Minibinder variants against HypA

The target is the bacterial hydrogenase maturation factor HypA.

Target sequence: MHELGITRNIVSIVEEAAKGRRVTRVTLDVGQLSGVMPEAILFCFDIVAKGTLLDGAKLDINSIAGRGRCRACGRAFETSTLFEPCGCGSRSIERLAGEELKIRNMEIEEAA

Starting binder sequence: QDGWFEFRFSKDMVSKLRLDEKKKVLIVKIIEEDENGNEDEAEFVLMKKRFKKHYKKMFFLMKKYAEQNGLEKEYKKQKKKAKKIFKKLLSLN

Folding the sequences together gives this model.
Amino acid sequence: MHELGITRNIVSIVEEAAKGRRVTRVTLDVGQLSGVMPEAILFCFDIVAKGTLLDGAKLDINSIAGRGRCRACGRAFETSTLFEPCGCGSRSIERLAGEELKIRNMEIEEAA
Amino acid sequence: QDGWFEFRFSKDMVSKLRLDEKKKVLIVKIIEEDENGNEDEAEFVLMKKRFKKHYKKMFFLMKKYAEQNGLEKEYKKQKKKAKKIFKKLLSLN
């Protein structure tokens, strides 16, 4: 888990995409199975964004639920951890969702 | 001994805090080791009026790390240290 480094990368990607325009909002999708703490990214963002085109921007994070399917019994279930076994006891789990770490959108200030 | 207090947020991330009593601010460092073993550091000055929001986030991160790693005793010790810093900052009004 490298939330400071991840935050720097996000700010860099968004700033490059802004093409010199100021950014007012960034929205992230963060999966619950990603191993990334959204709260740590929020903590780092205000610091990392200072002096960039993102300075003062709002950061919104969507937490994406983990979903798995048991290969033994076929049951699909929601999970917040990578290591949760199926209710049947099997640990052979296919991961369906929850590993996202992506920028969903960004809002750029219109030309003033 | 050097006036810095260290608080761990993850295996790779710590925060160091130092109170500047004359300026009535808190100096905050975030230090993180990346995948290649390199240290990355960000530093900022926390004004008193913003300290409460920061402190709340800090406690949340410390508590979450402690719960994930069975470190409740260490969390309680660190929380005590952080509260002393907070109380001292407030008394500088």
């Amino acid at each position: 888990m490298h939330e400071l480094g991840i935050t720097r990368n996000i700010v860099s990607i968004v700033e490059e995409a802004a093409k010199g325009r100021r950014v007012t909002r960034v929205t992230l999708d963060v999966g619950q199975l990603s191993g990334v703490m959204p709260e740590a990214i929020l903590f780092c963002f205000d610091i990392v964004a200072k002096g960039t085109l993102l300075d003062g921007a709002k950061l919104d994070i969507n937490s994406i639920a983990g979903r798995g399917r048991c290969r033994a019994c076929g049951r699909a279930f929601e999970t917040s951890t990578l290591f949760e076994p199926c209710g049947c006891g099997s640990r052979s789990i296919e991961r369906l969702a929850g590993e996202e770490l992506k920028i969903r959108n960004m809002e750029i200030e219109e030309a003033a | 001994q050097d006036g810095w207090f260290e608080f761990r947020f993850s295996k790779d991330m710590v925060s160091k805090l130092r109170l500047d009593e004359k300026k009535k601010v808190l100096i905050v460092k975030i230090i993180e080791e990346d995948e290649n073993g390199n240290e990355d550091e960000a530093e900022f000055v926390l004004m008193k009026k913003r300290f409460k929001k920061h402190y709340k986030k800090m406690f949340f991160l410390m508590k979450k790390y402690a719960e994930q790693n069975g470190l409740e005793k260490e969390y309680k010790k660190q929380k005590k240290k952080a509260k002393k810093i907070f109380k001292k900052l407030l008394s500088l009004n």

All structures and binding effects described here are computed, and none is measured.

Variant 1. The L61Y/K64R mutant should bind less avidly than the starting design, which stays as the working design. Binder Leu61, in the first helix, rests against target Glu39, Ala40 and Phe43, while binder Lys64 touches target Met37 and forms a salt bridge with Glu39. The variant cannot be placed reliably, so crowding by the larger tyrosine is only a possibility.

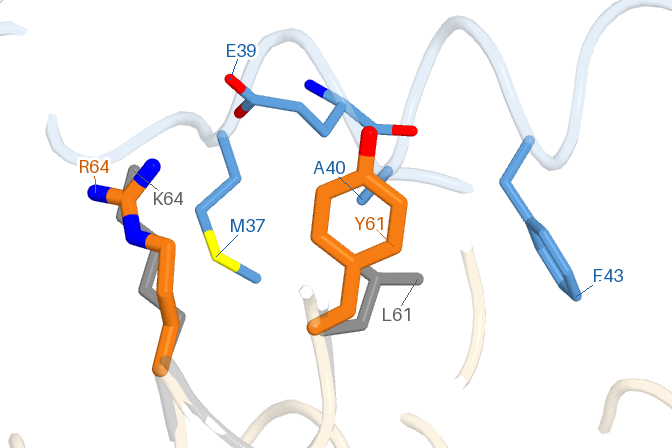
L61Y and K64R laid onto the earlier design's pose near target Met37, Glu39, Ala40 and Phe43, with old side chains gray, new ones orange and target residues blue. Dashes in these pictures mark polar contacts in a single prediction; only those that persist from model to model count as bonds in the text.

Variant 2. Given I30V and F60Y, the variant is expected to roughly equal the working design in binding. The shorter Val30 still reaches target Phe43 and Ile47. Binder Tyr60 keeps the contact with target Glu39 and adds a hydrogen bond to it, which may merely replace bonds to water. Neither replacement is kept.

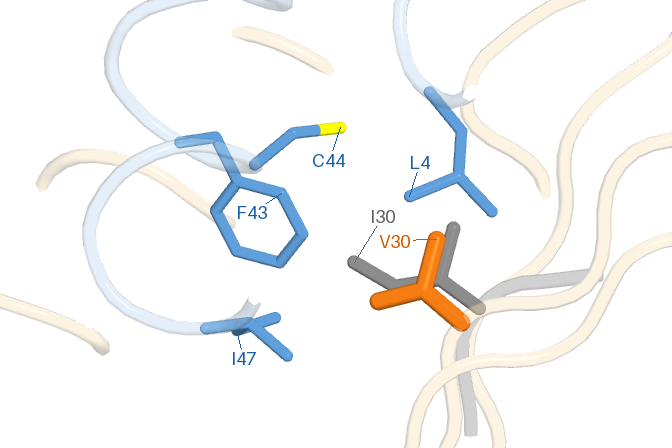
I30V with target Leu4, Phe43, Cys44 and Ile47.

Variant 3. In the presence of E41D, predicted binding appears unaffected. Binder residue 41 hydrogen-bonds to target Arg8 through its backbone, so a shorter side chain leaves the bond intact. Binder Ile30 also picks up target Cys44, without evident benefit. Glu41 stays in the binder.

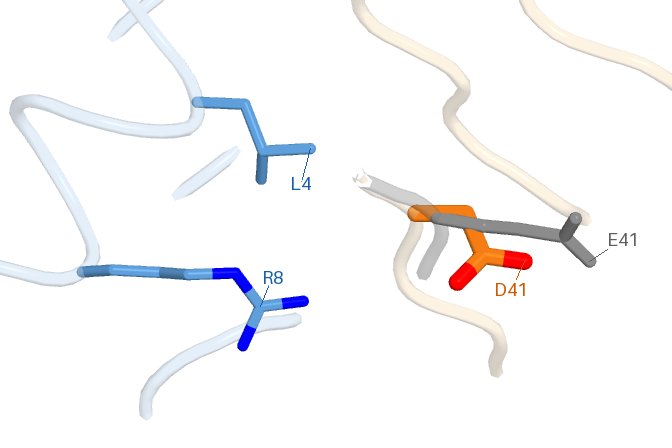
E41D with target Leu4 and Arg8.

Variant 4. The K57L variant is predicted to gain a great deal of affinity. In the binder's first helix, Lys57 lies against target Phe43 alone, whereas Leu57 meets Glu39, Leu42 and Phe43. A branched, uncharged side chain probably suits this largely nonpolar patch better than a lysine, whose charge is costly to bury. Binder Val28, Ile30 and Ala42 gain contacts with target Phe43, Cys44 and Leu4, respectively, although binder Lys64 loses its salt bridge. This becomes the working design.

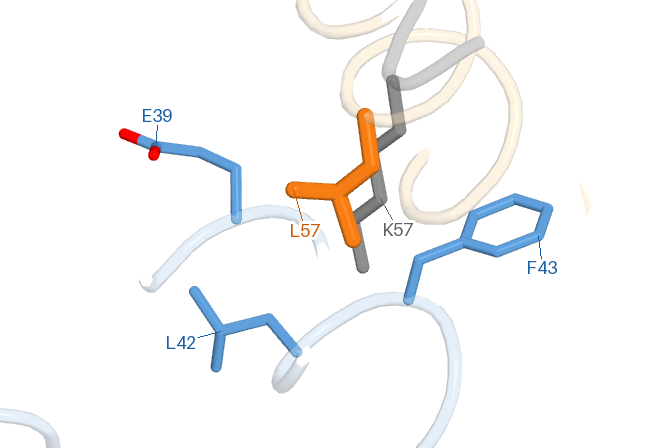
K57L with target Glu39, Leu42 and Phe43.

Variant 5. D12H and L61H leave the design a much weaker binder in the prediction, and both are dropped. Binder Asp12 normally touches target His2, and binder Leu61 sits among target Met37, Glu39, Ala40 and Phe43. A polar ring may fit poorly in leucine's place, but the variant has no dependable bound structure and either replacement could be responsible.

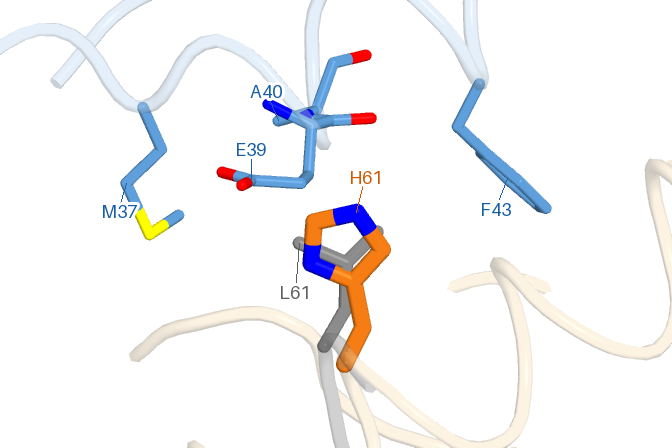
L61H with target Met37, Glu39, Ala40 and Phe43.

Variant 6. The F9R mutant should bind far less avidly than the working design. Phe9, on the binder's first strand, lies against target Phe43. Arg9 only grazes target Ala40, and binder Val28 also loses Phe43. The likely cost is the exchange of nonpolar cover for a charge beside that ring. The replacement is discarded.

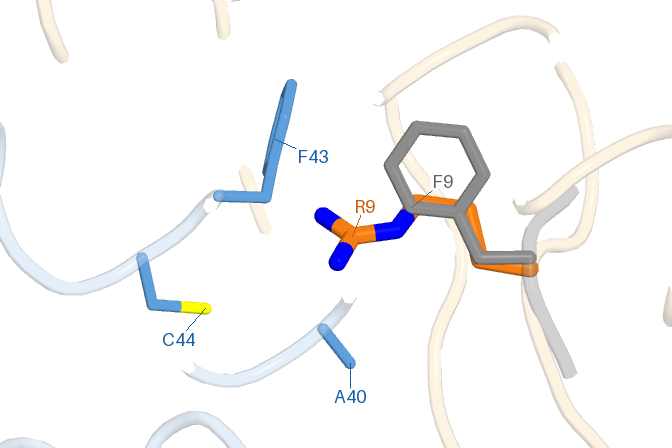
F9R with target Ala40, Phe43 and Cys44.

Variant 7. Given E32H, R50N and L57H, the variant is expected to fall far short of the working design in binding, and is set aside. Binder Glu32 hydrogen-bonds to the backbone of target Glu3, Leu4 and Gly5, at the start of a helix, where a carboxylate is generally well suited. Binder Arg50 only brushes target Asp46, while binder Leu57 covers the patch around target Phe43. Losing Glu32 or Leu57 could plausibly explain the drop, but the new contacts are too uncertain to describe.

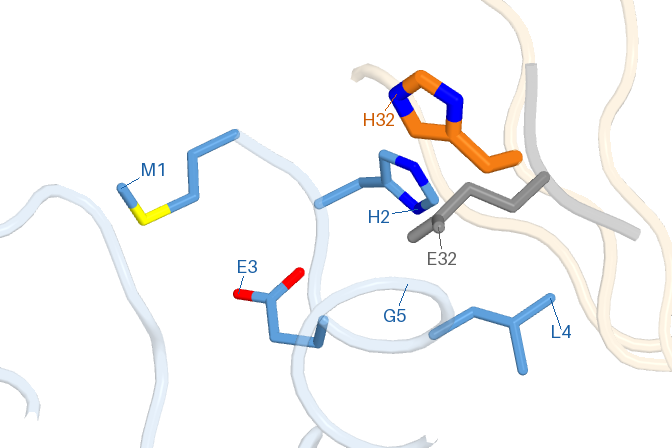
E32H with target Met1, His2, Glu3, Leu4 and Gly5.

Variant 8. With E33A, A42G and L57F present, modelled binding appears sharply diminished. Binder Ala33 keeps the backbone hydrogen bond to target His2. Binder Gly42 gives up most of alanine's contact with target Leu4, and binder Phe57 retains target Leu42 and Phe43 but loses Glu39. A more flexible strand and an ill-fitting ring may both contribute. None of the three is kept.

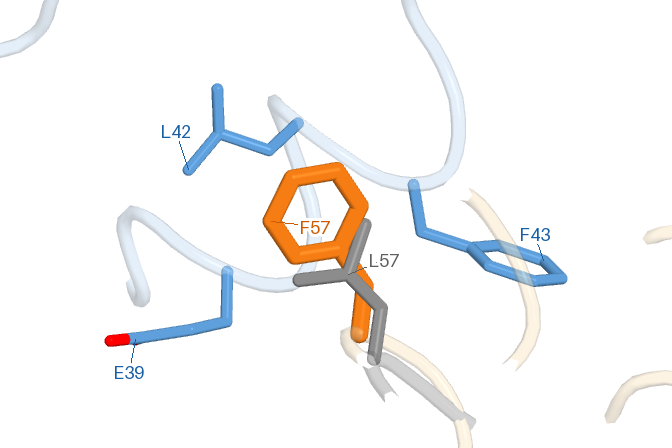
L57F with target Glu39, Leu42 and Phe43.

Variant 9. The V45P/M58L variant is predicted to gain affinity and becomes the working design. Binder Val45 has no consistent target contact, and Pro45 only skims target Lys50. Binder residue 58 is at the edge of target Phe43 as either methionine or leucine. Elsewhere, binder Ser15 gains Phe43 while binder Ala42 loses target Leu4. These small shifts do not clearly explain the gain.

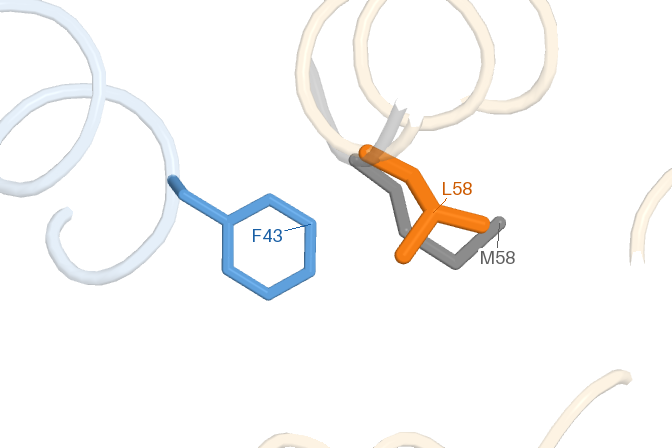
M58L with target Phe43.

Variant 10. S15Q is computed to leave the design a much weaker binder. Both serine and glutamine reach target Phe43 from the binder's second strand, but with glutamine, binder Met13 loses target Leu4 and binder Val28 loses target Phe43. The longer polar side chain may hold the surrounding sheet away from the target. The binder keeps Ser15.

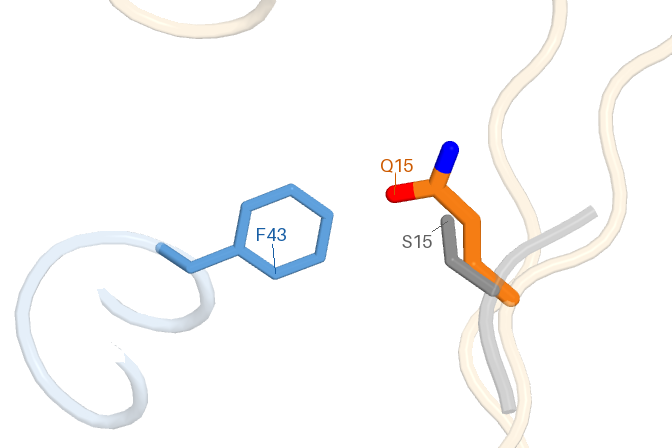
S15Q with target Phe43.

Variant 11. The E41I mutant should bind about as well as the working design and is not adopted. The backbone hydrogen bond to target Arg8 persists, and binder Ala42 regains target Leu4. The similar results for glutamate, aspartate and isoleucine suggest that this side chain matters little.

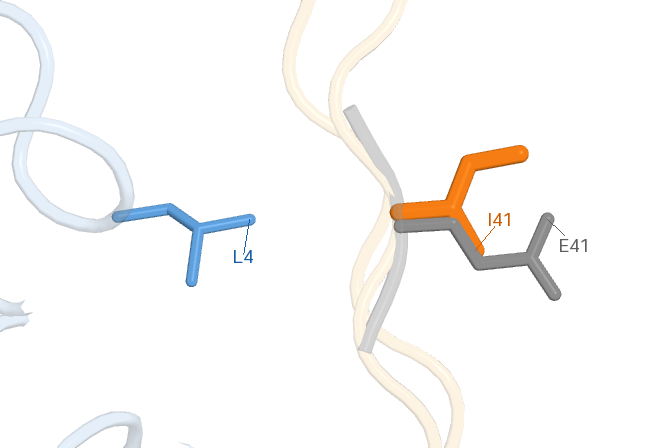
E41I with target Leu4.

Variant 12. Given F9L, S15T and F44A, the variant is expected to surpass the working design in binding. Binder Leu9 and Thr15 still meet target Phe43, and binder Ala44 still meets target Ile47 and Lys50. Binder Leu58 now settles against Phe43 as Val28 leaves it, and binder Arg50 gains a hydrogen bond to the backbone of target Gly56. Removing bulky rings may let the surfaces fit more closely, though no single replacement can be credited. All three enter the working design.

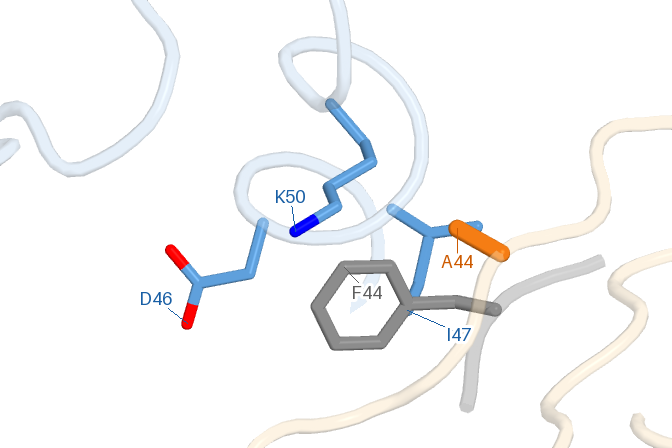
F44A with target Asp46, Ile47 and Lys50.

Variant 13. In the presence of A44I, R50K and L57G, predicted binding appears diminished. Binder Ile44 touches the same residues as alanine. Binder Lys50 keeps arginine's salt bridge with target Asp46 but lacks its bond to Gly56. Binder Gly57 loses target Glu39 and Leu42 and hardly reaches Phe43, while binder Ile30 and Leu61 lose target Leu4 and Met37, respectively. Thinner packing and the missing bond are both plausible causes. The variant is dropped.

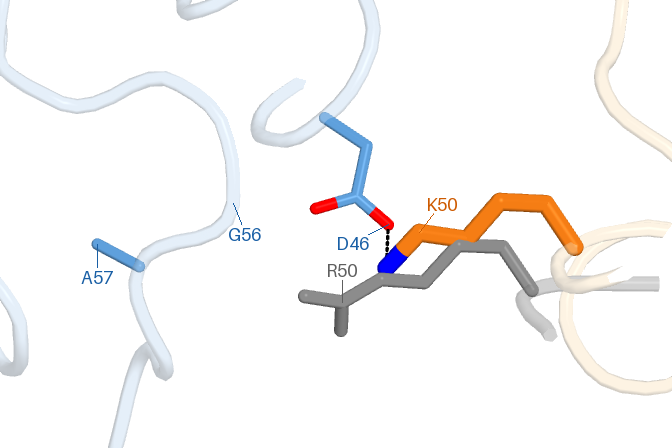
R50K with target Asp46, Gly56 and Ala57.

Variant 14. E33T is predicted to leave the design about as good a binder as before. Binder Glu33 now has only a marginal contact with target His2, and Thr33 has no lasting contact, so there seems little to lose. The working design is unchanged.

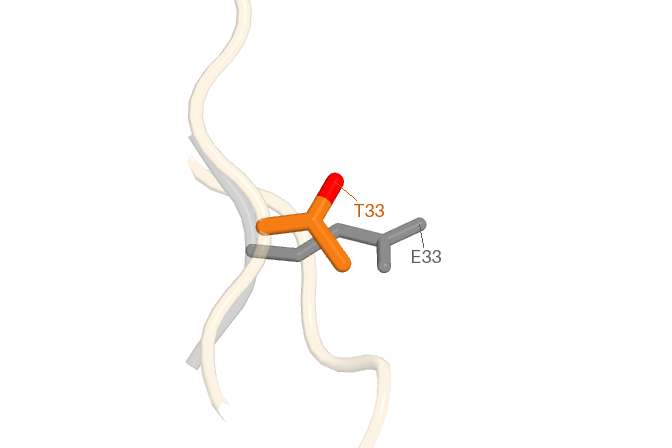
E33T, with no target residue near enough to be drawn.

Variant 15. The L9Y/K53R mutant should bind less avidly than the working design. Binder Tyr9 still meets target Phe43, and binder Arg53 forms a salt bridge with target Asp46, which lysine only brushes. However, binder Met13 loses target Leu4 and Cys44, and binder Arg50 loses its bond to target Gly56. The larger side chains may displace their neighbors at a cost the salt bridge does not repay. Neither is kept.

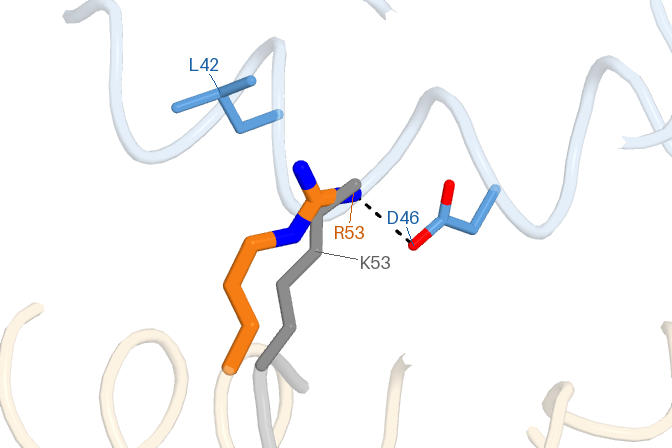
K53R with target Leu42 and Asp46.

Variant 16. The M47L variant is predicted to keep roughly the affinity of the working design. This binder loop position trades a glancing contact with target Lys50 for similarly faint ones with Asp55 and Gly56, consistent with a minor role at the rim. The replacement is not carried forward.

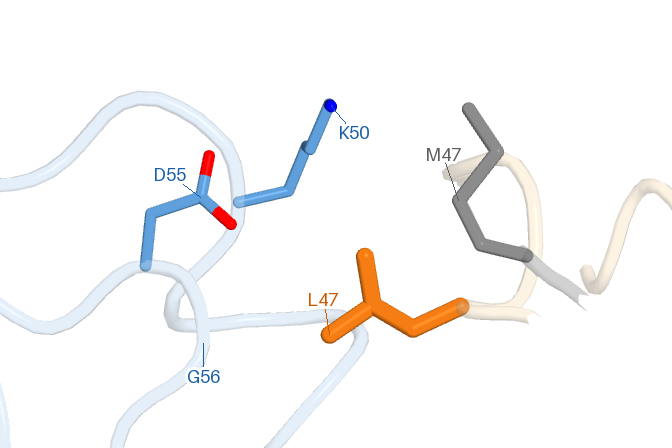
M47L with target Lys50, Asp55 and Gly56.

The best design overall is variant 12, which carries F9L, S15T, F44A, V45P, K57L and M58L. It is predicted to bind far better than the starting design, and its interface is modelled with confidence.

Final binder sequence: QDGWFEFRLSKDMVTKLRLDEKKKVLIVKIIEEDENGNEDEAEAPLMKKRFKKHYKLLFFLMKKYAEQNGLEKEYKKQKKKAKKIFKKLLSLN

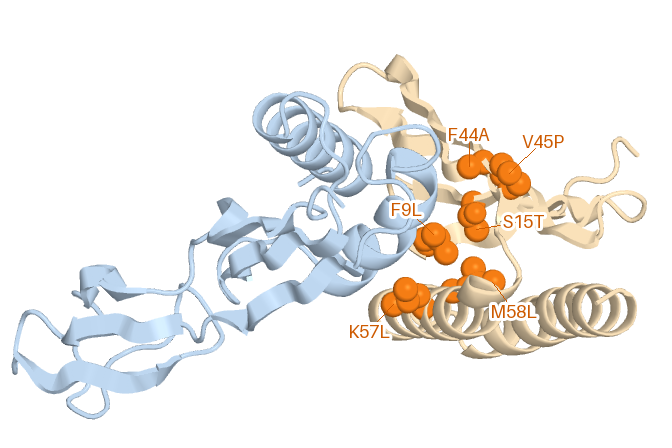
The final complex, with the target pale blue, the binder pale orange and side chains that differ from the start as orange spheres.

The predictions favor a binder that surrounds target Phe43 and its neighbors with moderately sized, mostly nonpolar side chains: Leu57, Leu58 and Leu61 from the helix, and Leu9, Met13, Thr15 and Ile30 from the sheet. Leucine at 57 has the clearest support, since it gives a large predicted gain on its own. Binder position 9 suits leucine or phenylalanine, position 15 suits a small residue such as serine or threonine, and alanine suffices at 44.

Around this core, the favored design places binder Glu32 against the backbone of target Glu3 to Gly5, binder Asp40 and the backbone of residue 41 against target Arg8, and binder Arg50 against target Asp46 and Gly56. Side chains at binder positions 33, 41 and 47 appear to matter little. The predictions argue against arginine at 9 and glutamine at 15. With less certainty, because they come with other replacements, they also disfavor histidine, phenylalanine or glycine at 57, tyrosine or histidine at 61, tyrosine at 9 and histidine at 32. An added salt bridge is not expected to help if it disturbs the surrounding packing.